The target is Replication protein from Novosphingobium sp. TH158, possibly a single domain of it, and the binder is a 63-residue minibinder.

Target sequence: MGASDYYRGLFPVQRTLKRGGARNRGDRLSTQLDRRQCERLLNVVATGLASGQHFTRFATIAWQKARVSASDSVKATGAWITLLREWLRKRDANLPWAWVQECGPVLGAHCHALIRIPPDLAPLLKNGLAVMARKVARDFGGMPCAGLFDSEKLPFADNPEHSPAAYEAALWGKVHYMLKCAPAGLESELDMLGRGHKPWGQSCPVKGKRLAVWQGYSGWRVLTP

Starting binder sequence: MKEQIEALGYSIFLIKYYARKIAESSDLEENAISAAIVAYRATIVVLTLQEMEEILKKEGKNS

In silico complex, binder last:
Amino acid sequence: MGASDYYRGLFPVQRTLKRGGARNRGDRLSTQLDRRQCERLLNVVATGLASGQHFTRFATIAWQKARVSASDSVKATGAWITLLREWLRKRDANLPWAWVQECGPVLGAHCHALIRIPPDLAPLLKNGLAVMARKVARDFGGMPCAGLFDSEKLPFADNPEHSPAAYEAALWGKVHYMLKCAPAGLESELDMLGRGHKPWGQSCPVKGKRLAVWQGYSGWRVLTP
Amino acid sequence: MKEQIEALGYSIFLIKYYARKIAESSDLEENAISAAIVAYRATIVVLTLQEMEEILKKEGKNS
Repeated sequence: MGASDYYRGLFPVQRTLKRGGARNRGDRLSTQLDRRQCERLLNVVATGLASGQHFTRFATIAWQKARVSASDSVKATGAWITLLREWLRKRDANLPWAWVQECGPVLGAHCHALIRIPPDLAPLLKNGLAVMARKVARDFGGMPCAGLFDSEKLPFADNPEHSPAAYEAALWGKVHYMLKCAPAGLESELDMLGRGHKPWGQSCPVKGKRLAVWQGYSGWRVLTP
Repeated sequence: MKEQIEALGYSIFLIKYYARKIAESSDLEENAISAAIVAYRATIVVLTLQEMEEILKKEGKNS
């Protein structure tokens, strides 16, 4: 064992997690993600991989582009998740998910999401993710448009063991992208430098919850390989 | 090869991150989850090293 390998990474992550993230995610305006939110996304991704429930798709929903009020972006995202969760539940599947809210000059208020669609159910879903987004946009008084919804399947998502480096490069690149509104110092502390195209540290005002993750792993047991 | 090197690096970071959480926590359920993540990451390191070996073998035959 090399001494550099023994010491590398053992102590660089700070231990200063603070409680109280719920107050920051209420109806208050915030301009950046915090460390606890970043670690929640990291944890749901790492746990999903270890439990055999890895994310398969990355989606962007441009709520404000479809005239959904920016103040409704969180509720609209929740409604979209609910429709997808119910579709999967009827087919005996859970929905692992995580999302981040952003606001930018091109898309306005929008959401980025990672979701798992079981490979055997993906053909049955067809364009249902976009159809559900259009339904939700109309329900919130908006007007669906061509730029409302975009998604992509992560490479090798059906069989990530076939090329785990390529799948994980894409996955962690999306995680990097979703967290670009975290403070710049966290990019280095969470070893995310160079994993994506946009540096962290961007600031965008978001009212309410900026990040949410599926809580279904809370009873999860040790995965045996 | 760049993807494999990056995958090794982040897997090692995650191993250290979750090993530290185990050392600092007395919550048995959290620690069981953290330990499973560590074990999974060790498997990914092995698979990634195997991919790197295969790439080097092909480069040696093609050079």

All structures here are computed models, and each stated effect on binding rests on a computed interface score, not on an experiment.

The first design makes the change L14E on the binder's first helix. It ranks far worse than the starting design, which remains the best design so far. Leu14 packs against the target's Trp172, an aromatic and largely apolar partner. With Glu14 the model no longer settles on a trustworthy placement, so no new contacts can be read. A likely reason is that a charged side chain is a poor replacement for a greasy one against tryptophan.

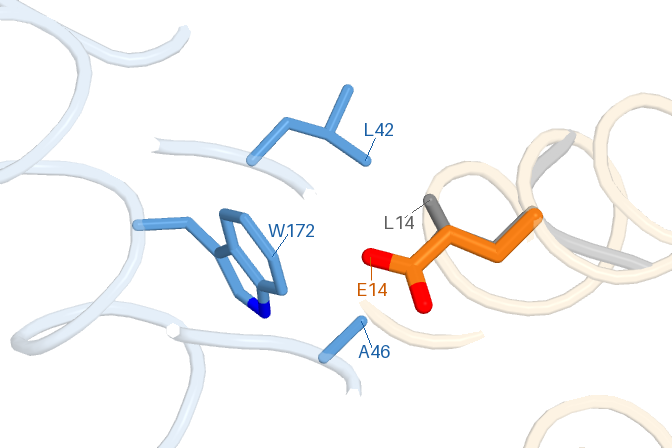
Close-up of L14E laid onto the earlier design's pose, with the old side chain in gray, the new one in orange and the target's Leu42, Ala46 and Trp172 in blue. Here and below, any dashes link polar atoms that lie close in one sampled model; the text follows the consensus of the predictions, so the two can differ.

The next design carries E51Q, near the end of the binder's second helix. It is predicted to weaken binding by a large margin, and the starting design stays in place. Glu51 makes only slight contact with the target's Ser163, Pro164 and Ala165, and the Gln51 variant has no reliable pose. The change keeps the side chain's size nearly constant while removing its negative charge, so the charge may matter. Such light contacts do not explain so large an effect.

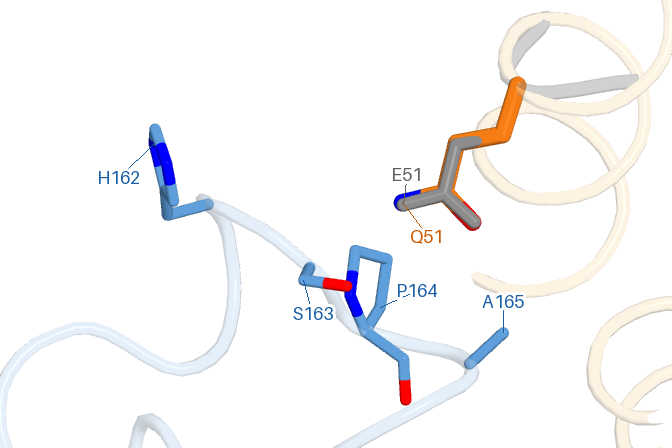
Close-up of E51Q laid onto the earlier design's pose, with the target's His162, Ser163, Pro164 and Ala165.

F13L, on the first helix, ranks far worse and is not kept. Phe13 sits against the target's Leu42, Leu190 and Asp191. Leucine is also hydrophobic, but it is smaller and has no aromatic ring, and the model cannot place the variant with confidence. The loss of bulk probably leaves this mostly apolar site less well filled.

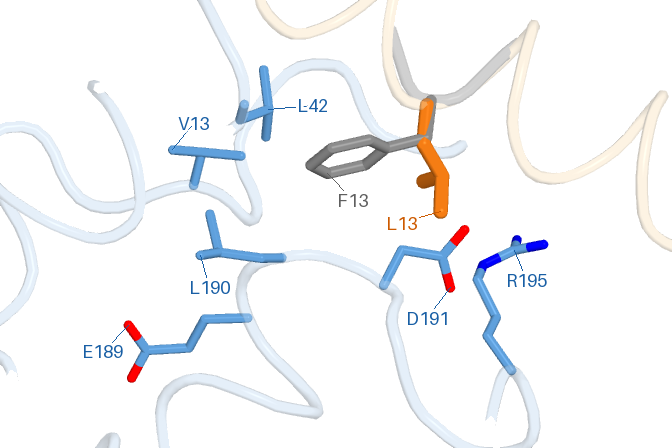
Close-up of F13L laid onto the earlier design's pose, with the target's Val13, Leu42, Glu189, Leu190, Asp191 and Arg195.

In the following design the change is E29M, at the start of the second helix. Predicted binding again falls far below that of the best design so far, which is unchanged. Glu29 has no steady contact with the target, and the Met29 variant gives no dependable pose. The contacts therefore offer no explanation. What can be said is that a charged residue has been exchanged for a hydrophobic one at a position that does not visibly touch the target.

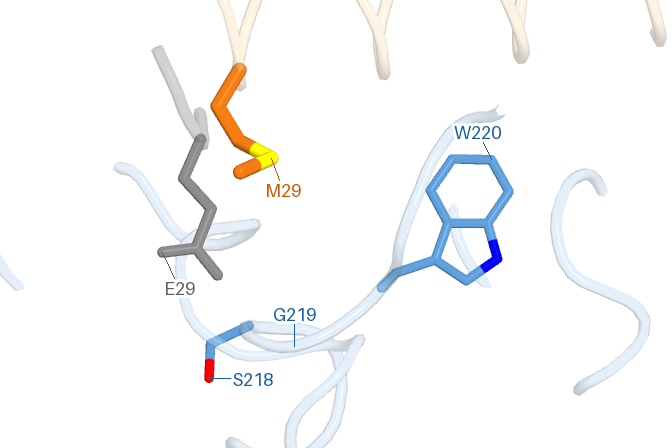
Close-up of E29M, with the target's Ser218, Gly219 and Trp220.

I33Q, also on the second helix, ranks better than the starting design and becomes the best design so far. Ile33 only grazes the target's Thr47. Gln33 instead packs against the target's Val222, so a side chain that contributed little now has a definite contact. Glutamine's longer, polar side chain may suit this site better than isoleucine's compact hydrophobic one. All designs from here on carry Gln33 unless they change it.

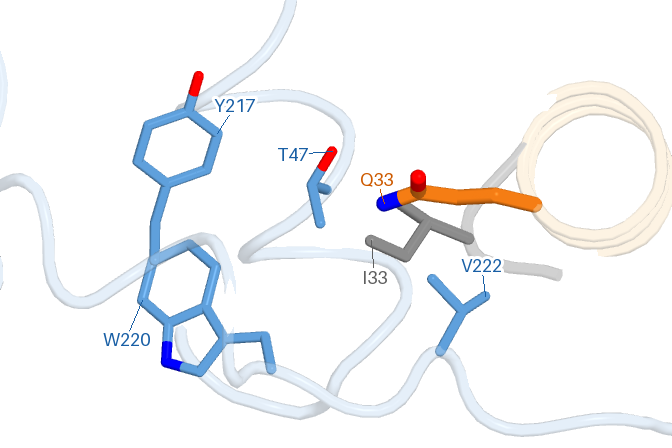
Close-up of I33Q, with the target's Thr47, Tyr217, Trp220 and Val222.

Y40R replaces an aromatic residue in the middle of the second helix with a positively charged one. The design ranks far worse, and the version with Gln33 is retained. Tyr40 packs on the target's Leu49 and Ala50, both apolar. Arg40 leaves the model without a confident placement. Arginine has the length to span the site, but its charge is probably a poor match for these two neighbors.

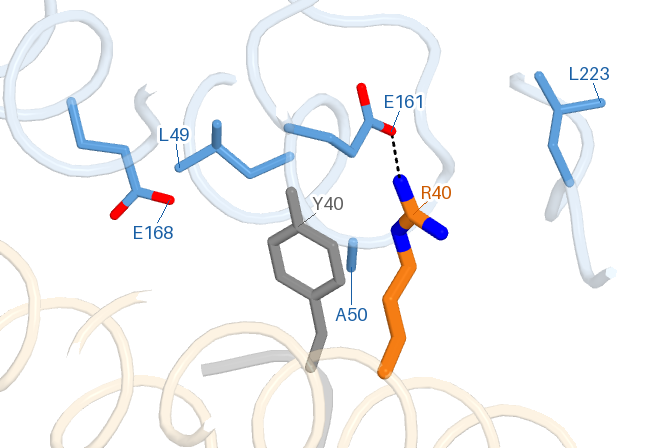
Close-up of Y40R, with the target's Leu49, Ala50, Glu161, Glu168 and Leu223.

The same position is then given a much milder change, Y40F, which removes only the hydroxyl group. This too is predicted to weaken binding greatly, so Tyr40 stays. Phe40 still packs on the target's Leu49 and Ala50 and adds the target's Tyr7, but the binder as a whole shifts in its modelled pose. The missing polar group may be what matters, since the ring itself is preserved. Even so, the contacts of Tyr40 at this stage include no hydrogen bond that would prove it.

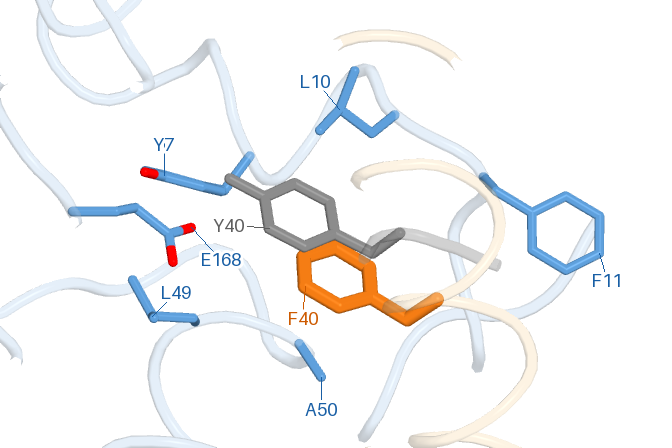
Close-up of Y40F, with the target's Tyr7, Leu10, Phe11, Leu49, Ala50 and Glu168.

T48S, further along the second helix, ranks far worse and is set aside. Thr48 makes marginal contact with the target's Ala165, and Ser48 makes no steady contact at all. Serine keeps the hydroxyl but lacks threonine's methyl group, so the loss of a small apolar surface beside an alanine is a plausible factor. The size of the drop is still surprising for so light a contact.

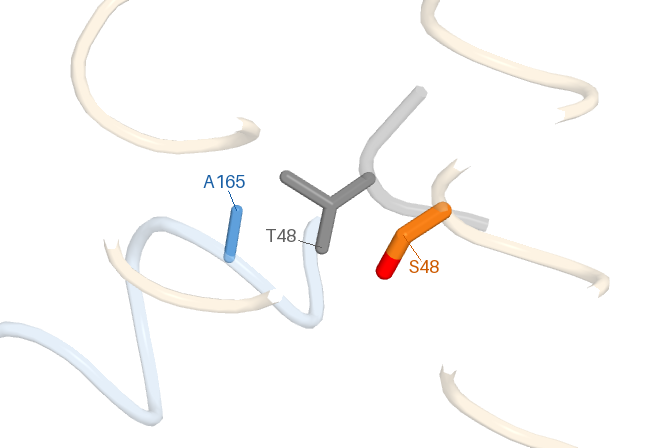
Close-up of T48S, with the target's Ala165.

With Y18F, on the first helix, predicted binding is essentially unchanged, and the best design so far keeps Tyr18. Tyr18 forms a hydrogen bond to the target's Asn43 and packs on its Ala46. Phe18 cannot make that bond but packs on both residues. Elsewhere, the binder's Lys21 gains a hydrogen bond to Asn43, while its Tyr17 loses one to the target's Glu39. These gains and losses may roughly cancel.

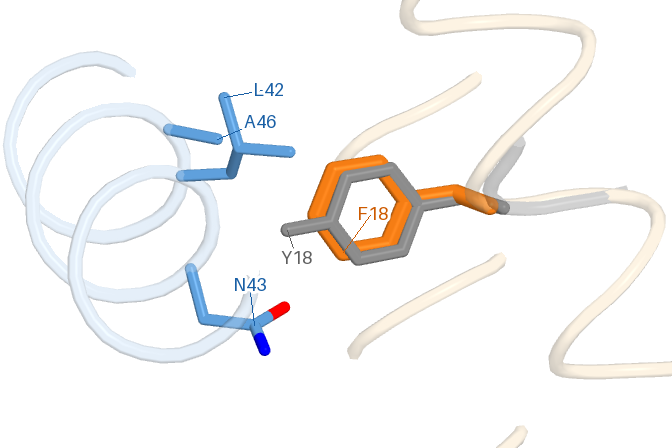
Close-up of Y18F, with the target's Leu42, Asn43 and Ala46.

Q4Y, near the start of the first helix, ranks worse, and Gln4 is kept. Both the old and the new side chain pack on the target's Ala165, so the listed contacts do not account for the result. Tyrosine is bulkier and aromatic, yet that extra size brings no additional partner in the model.

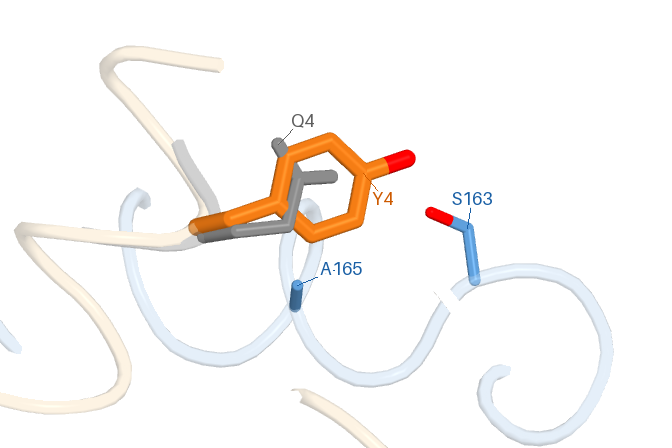
Close-up of Q4Y, with the target's Ser163 and Ala165.

L14M returns to the position facing the target's Trp172. The design ranks worse, and Leu14 remains. Met14 keeps the packing on Trp172 and adds Ala46 of the target, so a count of neighbors would suggest a gain where the prediction shows a loss. Both residues are hydrophobic, and the contacts do not reveal why leucine is favored. Methionine's greater flexibility is one possible cost.

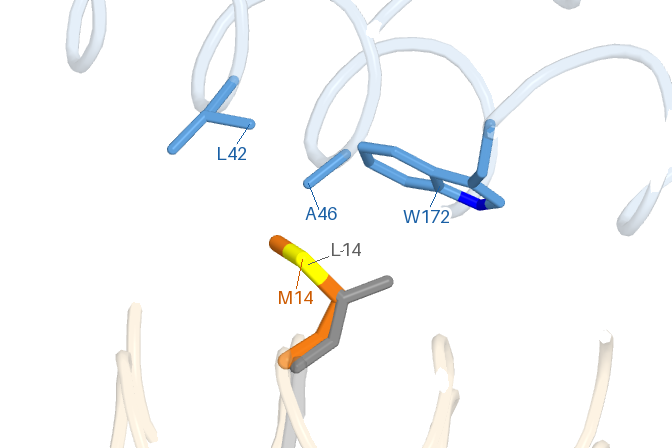
Close-up of L14M, with the target's Leu42, Ala46 and Trp172.

R41F, on the second helix, is predicted to strengthen binding and becomes the best design so far. Arg41 forms a salt bridge with the target's Glu168, and this is given up. Phe41 packs on the target's Leu49 and Trp172 instead. Nearby, the binder's Tyr40 gains a hydrogen bond to Glu168 and packs on it, and the binder's Tyr10 gains packing on the target's Gly173. An aromatic side chain probably suits the apolar and aromatic pair better than a charged one, with Glu168 still engaged through Tyr40. Both Gln33 and Phe41 are now carried forward.

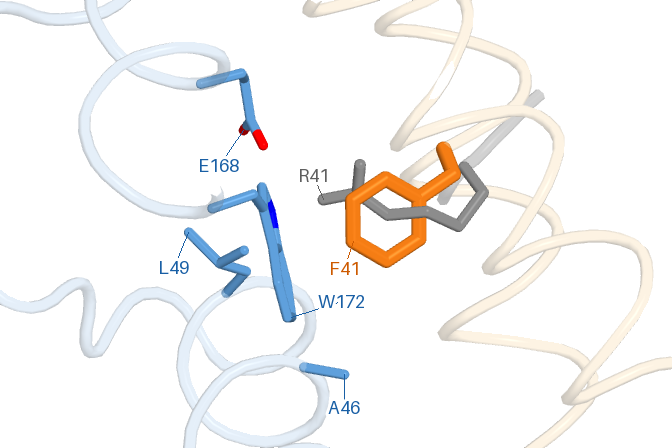
Close-up of R41F, with the target's Ala46, Leu49, Glu168 and Trp172.

G9E, on the first helix, ranks worse and is not adopted. The backbone of Gly9 makes a hydrogen bond to the target's Arg195. Glu9 loses that bond and only brushes against Asp191 and Arg195 of the target, although its negative charge might have been expected to attract the arginine. Two other contacts also go: the binder's Phe13 with the target's Leu42, and the binder's Thr48 with the target's Ala165. A side chain at this position seems to disturb a close backbone contact.

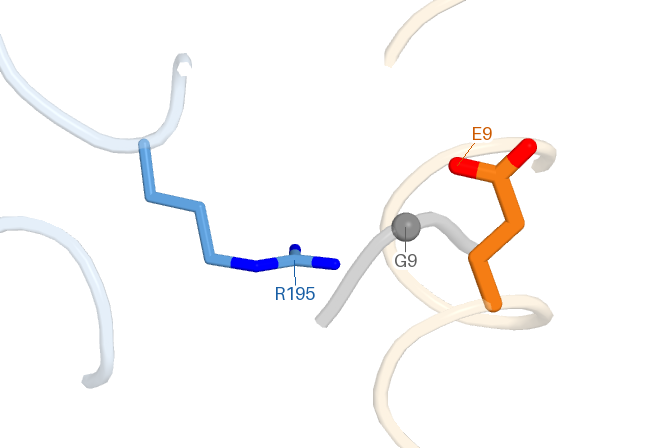
Close-up of G9E, with the target's Arg195.

G9P tests the same glycine with a rigid residue and ranks far worse, so Gly9 stays. Pro9 packs on the target's Arg195 but no longer makes the backbone hydrogen bond. The binder's Glu3 and Ala7 pick up packing on the target's Ala165 and Ala169, respectively, while the binder's Glu51 loses its hydrogen bond to the backbone of Ala165. The added packing evidently does not compensate in the prediction, perhaps because proline constrains the helix backbone.

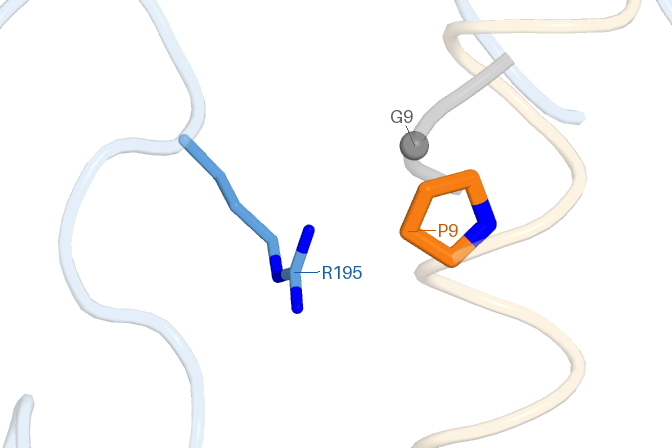
Close-up of G9P, with the target's Arg195.

E3Q, close to the start of the first helix, ranks about level with the best design so far, which is left as it is. Glu3 and Gln3 both pack on the target's Ala166. The change removes a negative charge but barely alters size, and an alanine offers no charge to pair with, which fits the flat result.

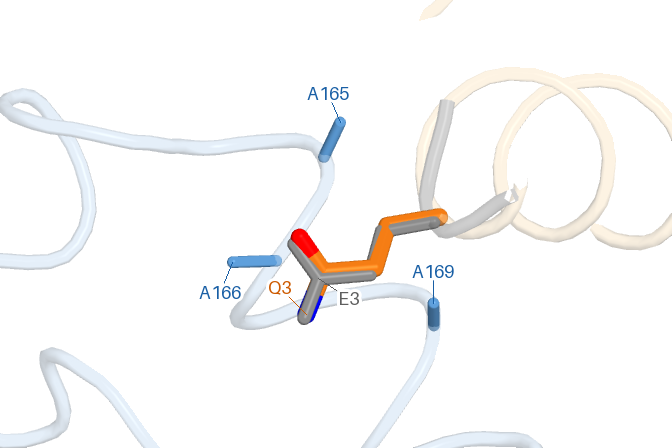
Close-up of E3Q, with the target's Ala165, Ala166 and Ala169.

Q33F puts a large aromatic residue where Gln33 packs on the target's Val222. Predicted binding drops far below that of the best design so far, and Gln33 is retained. Phe33 packs on the target's Trp220 and Arg221, but the whole pose shifts. The binder's Tyr10 loses the target's Gly173, and its Phe13 loses Leu42 and Met192. The bulk of phenylalanine probably forces this rearrangement, costing contacts on the other helix.

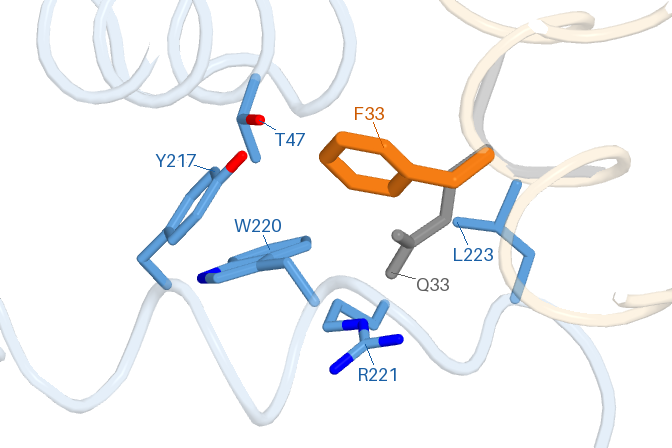
Close-up of Q33F, with the old binder laid onto the new pose and the target's Thr47, Tyr217, Trp220, Arg221 and Leu223.

L14F also enlarges a side chain, this time opposite the target's Trp172. It ranks far worse, and Leu14 is kept. Phe14 still packs on Trp172 and reaches the target's Leu42 as well. Meanwhile, the binder's Tyr10 loses its packing on Gly173, and its Lys16 loses a salt bridge with the target's Asp191. The extra size is the likely problem, since the site accepts the ring only with losses around it.

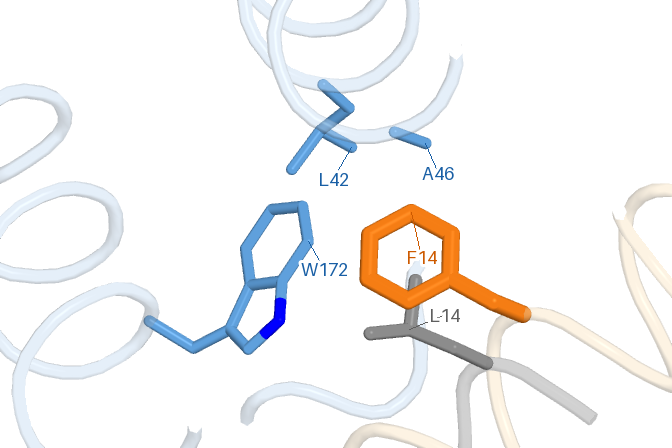
Close-up of L14F, with the target's Leu42, Ala46 and Trp172.

E3I replaces the charged Glu3 with a hydrophobic residue. The design is predicted to bind about as well as the best design so far, and the change is not carried forward. Ile3 packs on the target's Ala165 and Ala166, and the binder's Gln33 gains a hydrogen bond to the target's Thr47. Against this, the binder's Gln4 loses its packing on Ala165. The mixed changes are consistent with no clear net effect.

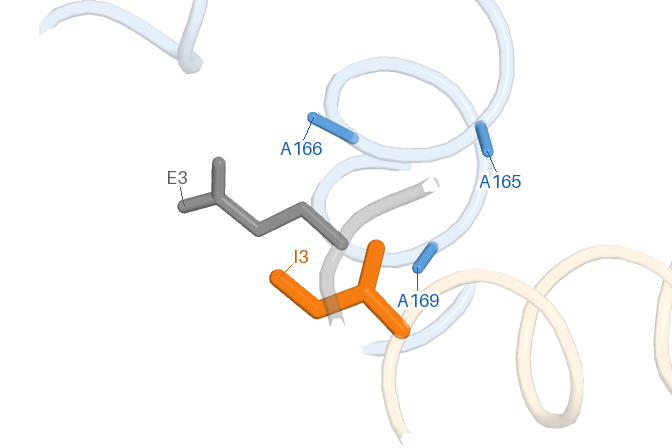
Close-up of E3I, with the target's Ala165, Ala166 and Ala169.

The overall best design is therefore the starting binder with I33Q and R41F, and it ranks far better than the start, with a confidently modelled interface.

Final binder sequence: MKEQIEALGYSIFLIKYYARKIAESSDLEENAQSAAIVAYFATIVVLTLQEMEEILKKEGKNS

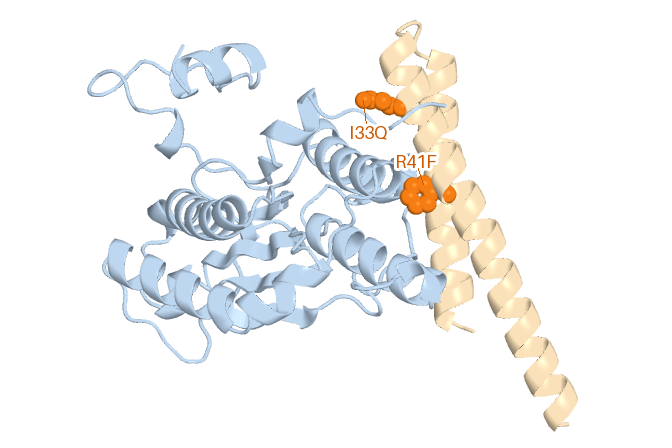
The whole final complex, with the target in pale blue, the binder in pale orange and the side chains that differ from the start as orange spheres.

For this target, the predictions favor a binder whose two helices present well-fitted hydrophobic and aromatic side chains, with polar groups at selected points. Leucine at position 14 is the best choice tried against the target's Trp172: a charge, a flexible methionine and a larger ring all rank lower. Position 13 favors phenylalanine over leucine beside the target's Leu42 and Leu190. Position 41 favors phenylalanine over arginine against Leu49 and Trp172, even at the cost of a salt bridge. Position 40 favors tyrosine, which in the final model both packs on and hydrogen-bonds to the target's Glu168; neither arginine nor phenylalanine replaces it.

Position 33 favors glutamine over both isoleucine and the bulkier phenylalanine. Position 9 favors glycine, whose backbone bonds to the target's Arg195. Gln4, Thr48 and Glu51 are also best left alone, although their contacts only partly explain why, and Glu29 matters in the predictions for reasons the interface does not show. Positions 3 and 18 tolerate the changes tried. The main things to avoid are charge against the apolar patch around Leu49 and Trp172, extra bulk at positions 14 and 33, and the assumption that more contacts mean stronger predicted binding.